Interviewer: The target is a PilZ domain-containing protein: MFTDDKRNFRRMQINTPAKLTTIEPIAGLNYNAECVDLSATGLSLHLDELLEPNSILLVHIDSTHPSIAPLDATAKVIRASKEDDGTITAGLEIIQFN

The starting nanobody, numbered sequentially along its chain, is: EVQLVESGGGVVQPGGSLRLSCAASGFTVVSAFIYWYRQAAGIERELIASIITDNYIRYVDSVKGRFTISRDNSENTMYLQMNSLRAEDTGLYYCAAFARRPGAPVLSGNMGYWGQGTLVTVSS

Here is the predicted structure of the unmutated complex.
């Protein structure tokens, strides 16, 4: 057993729809995304729009499976990029679970 | 019905201080995302301060260290304390909120609300 296991958050691949709502710098824009993985501190998304780094979003993921709890979180965009295959990705840091 | 009413604008000398207030009705300021914007003549409205959570408050660089956004649950009011005012701070100041409408389901999302603005003039 690793002595620092409690420092490593387990990431869960979930591939589930996510709804995003902007709150800063501009509030009220809505986007649909797919949450690819999720941990206690962050999440990765695929979407059709390139998100602005450093912006703040509400993230909502409905539970579609008994082992996956619904998520409502406030998150900051840490990175956003367009991949080689044309998919647009974003990495988010969770500020607060709501 | 949701309303935001700003007050506290006025004329002040450079280096002075001013406190803006924004009284809210129709929603609870503690449960909303709250903001202050300003608009100088001929310029787009600029976000200057926001409360995302009580522990995550953001400012644009031009006001950081001089302005403080806050809210008071007992008064249902948000505030902007402006210190060390400069001529470039002159403009129309708006409070704003992004809040769930009363009675709306959680899944309906938030709505944006604006005050009518209060004028701040910093001049010698």
């Amino acid at each position: 057993m690793f002595t620092d296991d409690k420092r490593n958050f387990r990431r869960m691949q979930i591939n589930t729809p996510a709804k995003l709502t902007t709150i800063e710098p501009i509030a009220g824009l809505n986007y649909n995304a797919e949450c690819v993985d999720l941990s206690a501190t962050g999440l990765s998304l695929h979407l059709d729009e390139l998100l602005e780094p450093n912006s703040i979003l509400l993230v909502h993921i409905d539970s579609t499976h008994p082992s996956i709890a619904p998520l409502d979180a406030t998150a900051k965009v840490i990175r956003a990029s367009k991949e080689d295959d044309g998919t647009i990705t974003a990495g988010l840091e969770i500020i607060q679970f709501n | 019905e949701v309303q935001l009413v700003e007050s506290g604008g006025g004329v002040v000398q450079p280096g002075g201080s001013l406190r803006l207030s924004c009284a809210a009705s129709g929603f609870t300021v503690v449960s909303a995302f709250i903001y202050w914007y300003r608009q100088a003549a001929g310029i787009e409205r600029e976000l200057i301060a926001s409360i995302i959570t009580d522990n995550y408050i953001r400012y644009v660089d031009s006001v950081k260290g001089r302005f403080t956004i806050s809210r008071d649950n007992s008064e249902n009011t948000m505030y902007l304390q402006m210190n060390s005012l400069r001529a470039e701070d002159t403009g129309l100041y708006y409070c704003a909120a992004f809040a769930r409408r009363p009675g709306a389901p959680v899944l309906s999302g938030n709505m944006g609300y604006w005050g009518q603005g209060t004028l701040v003039t910093v001049s010698s």

All structures and effects on binding here are computed rather than measured.

How does the binder's Gly112 to Leu mutant stack up against the start?

Designer: Ahead of it in predicted binding, so it becomes the current lead. Gly112, in CDR3, has no steady contact with the target, whereas leucine rests against the target's Ala27. The binder's Ile52 also gains contact with target Ile23. The added nonpolar contact probably accounts for the gain.

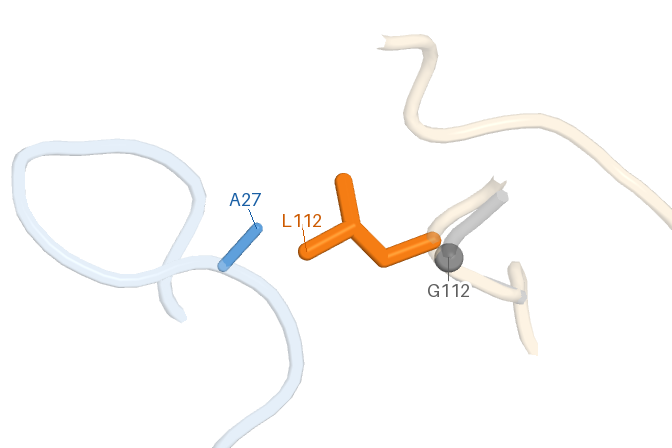
Gly112 to Leu beside target Ala27, with the old residue gray, the new one orange and the target blue. In every panel, a dashed line is a polar contact in that particular model; the text goes by what most predictions agree on, which may be fewer bonds.

Interviewer: Does Phe98 to Arg improve, impair or maintain binding?

Designer: It is predicted to impair it severely. In CDR3, the Phe98 ring lies across the target's Thr21, Ile23, Ala27 and Gly28. With arginine, no reliable binding arrangement emerges. A flexible, charged side chain is probably a poor match for this largely nonpolar patch.

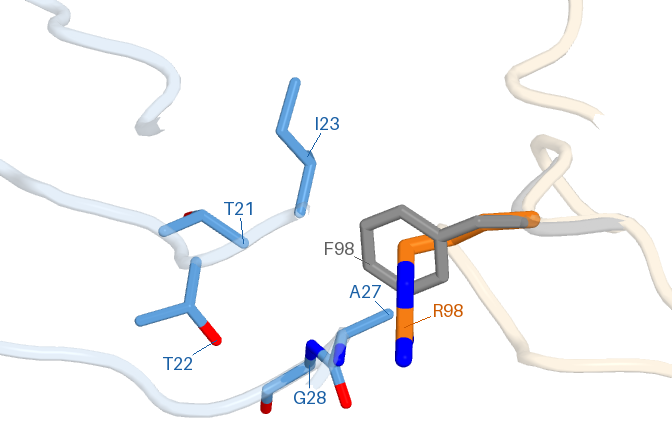
Phe98 to Arg, overlaid on the earlier pose, with target Thr21, Ile23, Ala27 and Gly28.

Interviewer: Does Ile34 to Leu reduce affinity?

Designer: No, it raises predicted affinity, and Leu34 joins the current lead. Neither side chain at this CDR1 position consistently touches the target, so the contacts don't explain the gain.

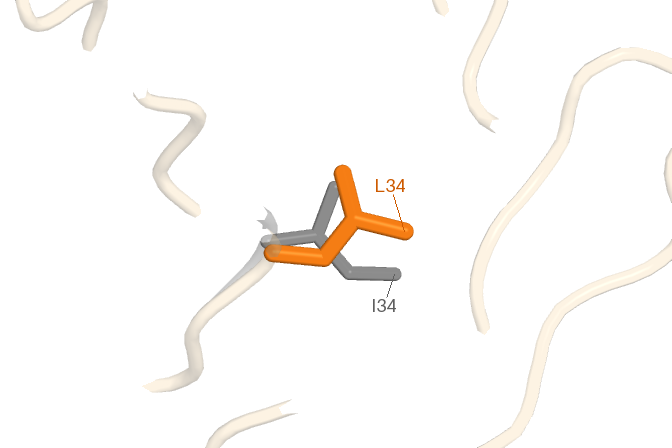
Ile34 to Leu, with no target residue near enough to draw.

Interviewer: With Leu107 to Ile, should we expect an improvement?

Designer: No, expect no meaningful change, so leucine stays. In CDR3, Leu107 touches the target's Leu58, while isoleucine holds no steady contact. That nonpolar contact seems to contribute little.

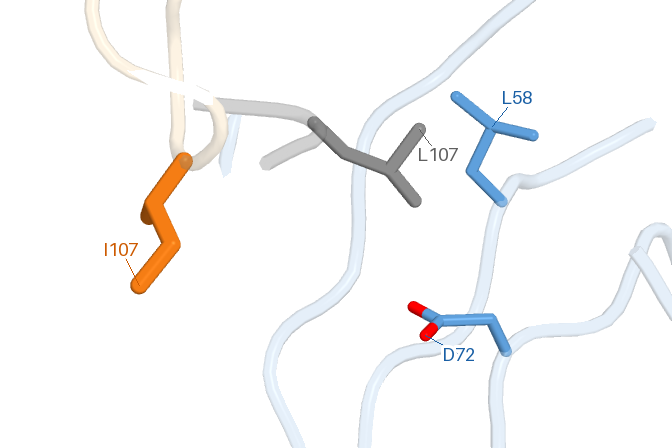
Leu107 to Ile with target Leu58 and Asp72.

Interviewer: Would a mutant combining Tyr35 to Glu, Ile52 to Thr and Thr53 to Ser bind more weakly or more strongly?

Designer: Far more weakly, by prediction. In the current lead, Tyr35 in CDR1 lies against target Ile23 and hydrogen-bonds to its backbone. In CDR2, Ile52 and Thr53 touch target Glu24 and Gln96, respectively. The mutant cannot be placed confidently. All three side chains shrink, which may remove useful packing, but the blame can't be assigned to one.

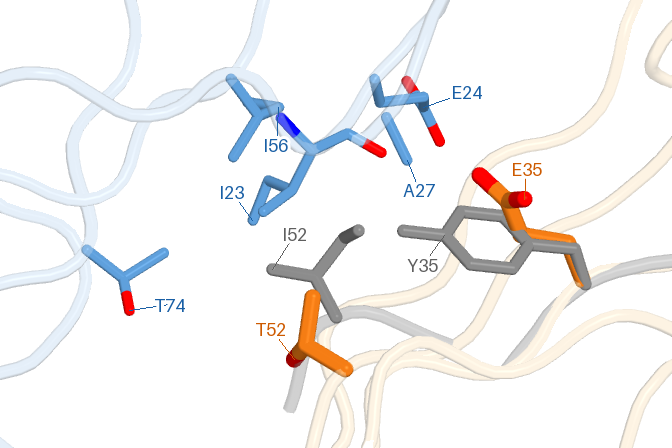
Ile52 to Thr and Tyr35 to Glu, overlaid on the earlier pose, with target Ile23, Glu24 and Ile56.

Interviewer: How does Ser108 to Glu compare with the current lead?

Designer: Roughly level in the predictions, so it isn't kept. Neither residue at this CDR3 position steadily contacts the target, which may be why the added charge matters little.

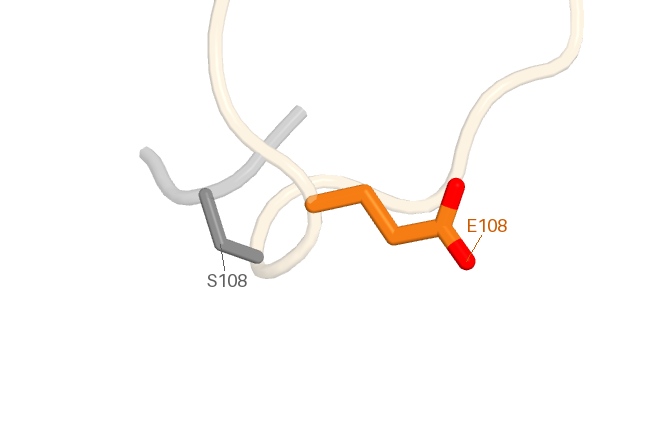
Ser108 to Glu, with no target residue near enough to draw.

Interviewer: What is your estimate for Phe98 to Asn?

Designer: It is expected to impair binding greatly. The ring that covers target Thr21, Ala27 and Gly28 is gone, and the modelled complex becomes uncertain. Asparagine is small and neutral, arginine long and charged, yet both fare badly, suggesting that this patch needs a broad hydrophobic face.

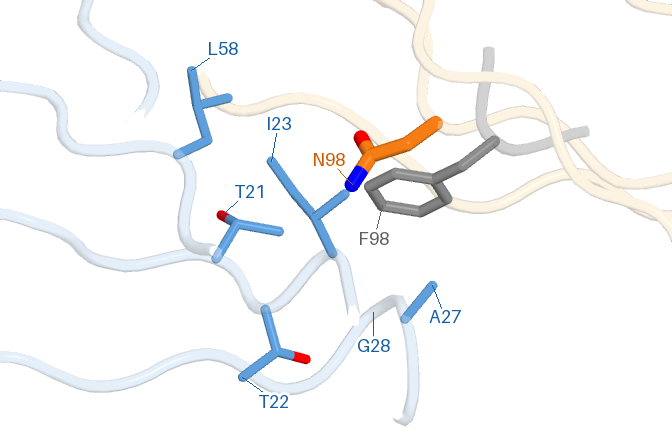
Phe98 to Asn with target Thr21, Ile23, Ala27 and Gly28.

Interviewer: Do Phe33 to Tyr, Arg58 to Tyr and Asn110 to Gly together reduce affinity?

Designer: Yes, predicted affinity falls sharply. Phe33, in CDR1, sits against target Ile23 and Leu58. Arg58, in CDR2, forms a salt bridge with target Glu24, touches target Ile56 and hydrogen-bonds to the backbone of target Asn54. Asn110, in CDR3, only grazes target Leu58. The mutant has no dependable pose. The first two substitutions disturb more contacts and are the likelier causes, but the effects aren't separated.

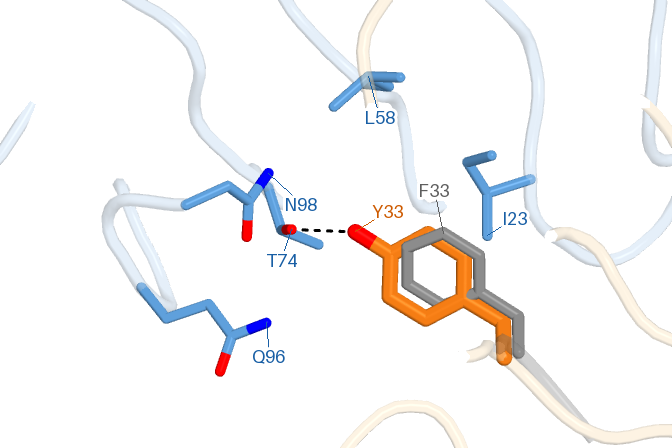
Phe33 to Tyr with target Ile23, Leu58 and Thr74.

Interviewer: If we introduce Val30 to Ser, Leu107 to Ile and Ser108 to Glu, should the binder improve?

Designer: Yes, improvement is expected, and all three enter the current lead. Position 107 trades target Leu58 for target His60, and Glu108 now touches target Asn30. Position 30, in the binder's CDR1, has no steady contact either way, while its Tyr35 loses packing against target Ile23 but keeps the hydrogen bond. Each CDR3 substitution is neutral alone, so the gain could come from Ser30 or from the combination.

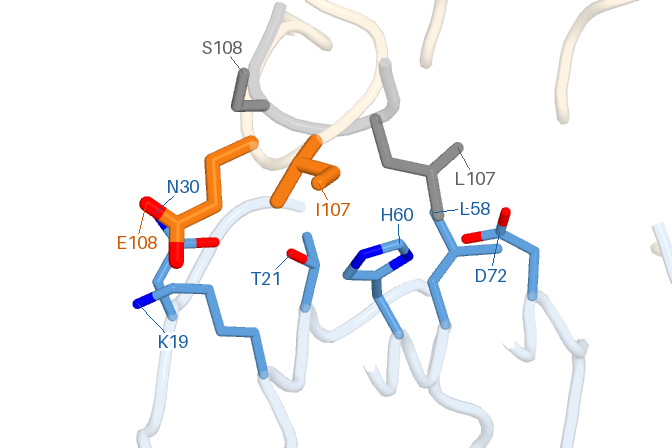
Leu107 to Ile and Ser108 to Glu with target Lys19, Asn30, Leu58 and His60.

Interviewer: Would Phe33 to Trp, Tyr35 to Leu and Leu112 to Phe make binding weaker or stronger?

Designer: Much weaker, as modelled, with no trustworthy pose. In the current lead, Phe33 meets target Ile23 and Leu58, Tyr35 bonds to that isoleucine's backbone, and Leu112 touches target Ala27. Leucine lacks tyrosine's hydroxyl, and the two larger side chains may crowd the interface. Any of these could contribute.

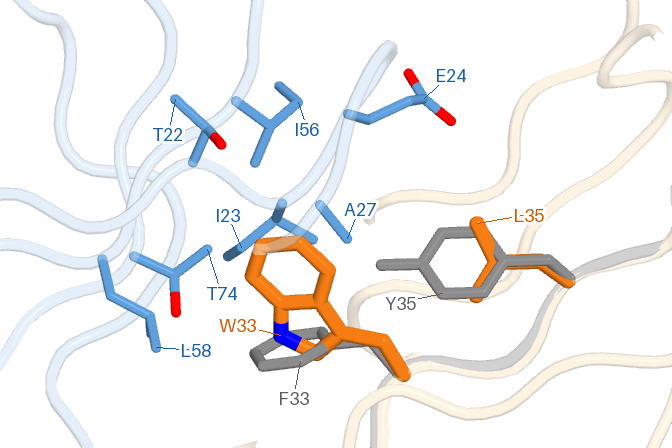
Phe33 to Trp and Tyr35 to Leu, overlaid on the earlier pose, with target Ile23, Glu24 and Leu58.

Interviewer: Where does Phe33 to His stand against the current lead?

Designer: Far behind it in computed binding. Histidine keeps the contact with target Ile23 but loses target Leu58. The binder's Ile52 and Phe98 both gain contact with target Ile23, without making up the difference. A smaller, polar ring appears ill suited to bridging two hydrophobic side chains.

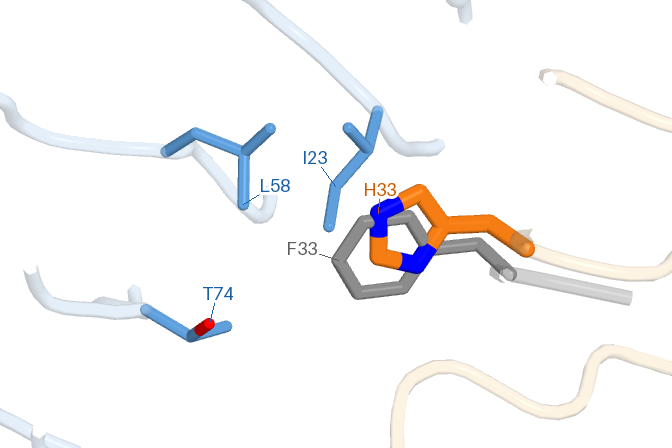
Phe33 to His with target Ile23, Leu58 and Thr74.

Interviewer: Does Thr53 to Val improve, impair or maintain binding?

Designer: It is predicted to maintain it, and threonine stays. Valine, similar in shape, still touches target Gln96 and adds target Thr74, while the binder's Tyr56 loses a hydrogen bond to target Lys76. These changes may offset each other, and the threonine hydroxyl seems dispensable.

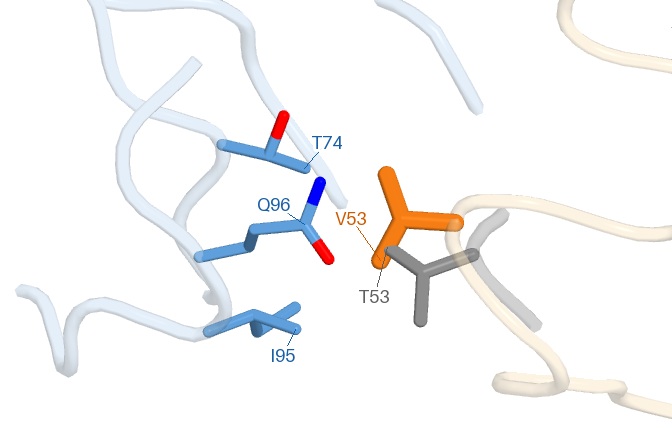
Thr53 to Val with target Thr74, Ile95 and Gln96.

Interviewer: Does combining Phe33 to Ser, Tyr56 to Ile and Phe98 to Gln lower affinity?

Designer: Yes, the predicted drop is large, and no convincing complex emerges. Both phenylalanines, which cover nonpolar target surface around Leu58 and Ala27, give way to polar residues. In CDR2, Tyr56 touches target Ile95 and makes a hydrogen bond to target Lys76 that an isoleucine side chain cannot. The result fits the single phenylalanine mutants but says little about Tyr56 itself.

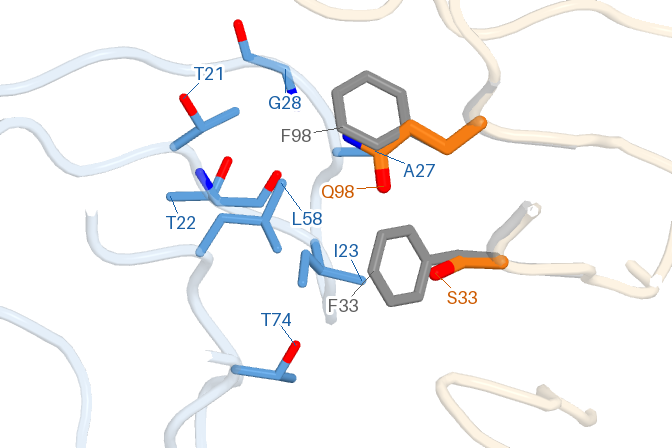
Phe98 to Gln and Phe33 to Ser, overlaid on the earlier pose, with target Thr21, Ile23, Ala27 and Leu58.

Interviewer: Should we expect improvement from Tyr35 to Leu, Ile52 to Tyr and Arg58 to Asn?

Designer: No, expect a steep decline. The binder gives up the hydroxyl that bonds to target Ile23 and the charge that pairs with target Glu24, and it puts a bulky ring where Ile52 touches that glutamate. Its placement becomes unreliable, and each substitution is a plausible cause.

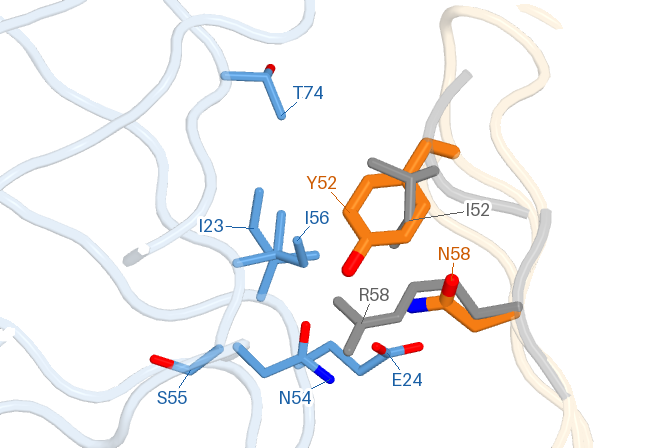
Arg58 to Asn and Ile52 to Tyr, overlaid on the earlier pose, with target Glu24, Asn54 and Ile56.

Interviewer: Would the Arg58 to Trp mutant bind more weakly or more strongly?

Designer: More weakly, by prediction, so arginine stays. It lies along target Glu24, Asn54 and Ile56, supplying a salt bridge and a backbone hydrogen bond, whereas tryptophan merely brushes the glutamate. The binder's Tyr56 also loses its bond to target Lys76. Bulk apparently cannot replace arginine's charge and reach.

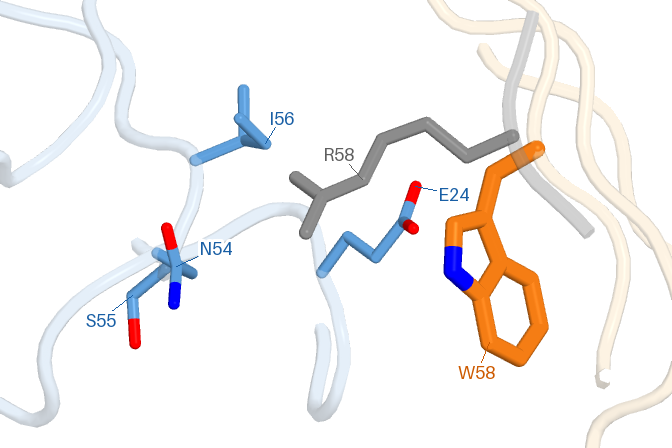
Arg58 to Trp with target Glu24, Asn54 and Ile56.

Interviewer: How does Ser50 to Thr stack up?

Designer: Ahead in predicted binding, so it becomes the current lead. At this CDR2 position, threonine keeps serine's hydrogen bond to target Glu24 and also presses against that residue, while the binder's Ile52 gains contact with target Ile56. The extra methyl group probably tightens the fit without sacrificing the hydroxyl.

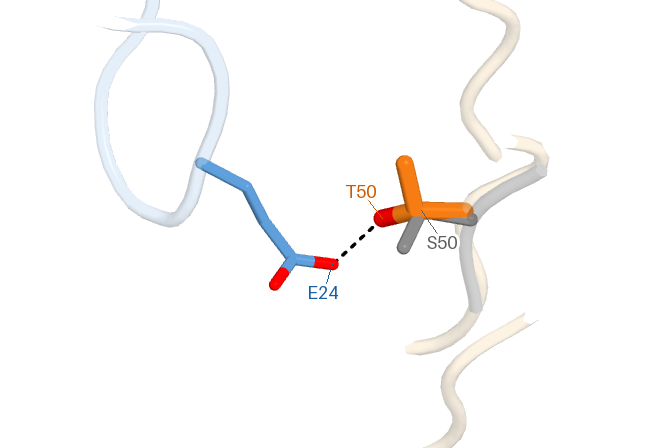
Ser50 to Thr with target Glu24.

Interviewer: Which design ranks highest overall?

Designer: The one carrying Val30 to Ser, Ile34 to Leu, Ser50 to Thr, Leu107 to Ile, Ser108 to Glu and Gly112 to Leu. It is predicted to bind far better than the start, with a confidently modelled interface.

Its sequence is: EVQLVESGGGVVQPGGSLRLSCAASGFTVSSAFLYWYRQAAGIERELIATIITDNYIRYVDSVKGRFTISRDNSENTMYLQMNSLRAEDTGLYYCAAFARRPGAPVIEGNMLYWGQGTLVTVSS

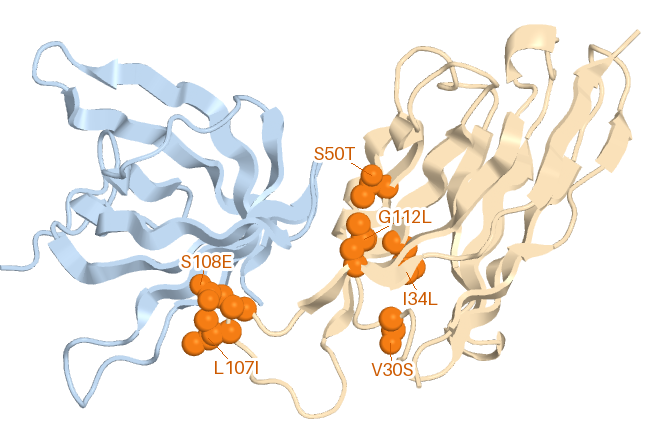
The whole complex, with the target pale blue, the binder pale orange and side chains that differ from the start as orange spheres.

Interviewer: What does this target want from a binder?

Designer: The predictions favor two hydrophobic rings on the binder: Phe33 against target Ile23 and Leu58, and Phe98 over target Thr21, Ala27 and Gly28. Around target Glu24, they favor a salt bridge from Arg58 and a hydrogen bond with close packing from Thr50. Leu112 adds nonpolar contact with target Ala27, and Leu34 helps for reasons the contacts don't show. The binder's Ser30, Ile107 and Glu108 are supported only as a group.

Tyr35, which bonds to the target's backbone, looks worth keeping, although it is only ever replaced alongside other residues. Binder position 53 accepts threonine or valine. Above all, the predictions argue against putting polar or charged side chains in place of either phenylalanine, and they also disfavor trading Arg58's charge for aromatic bulk.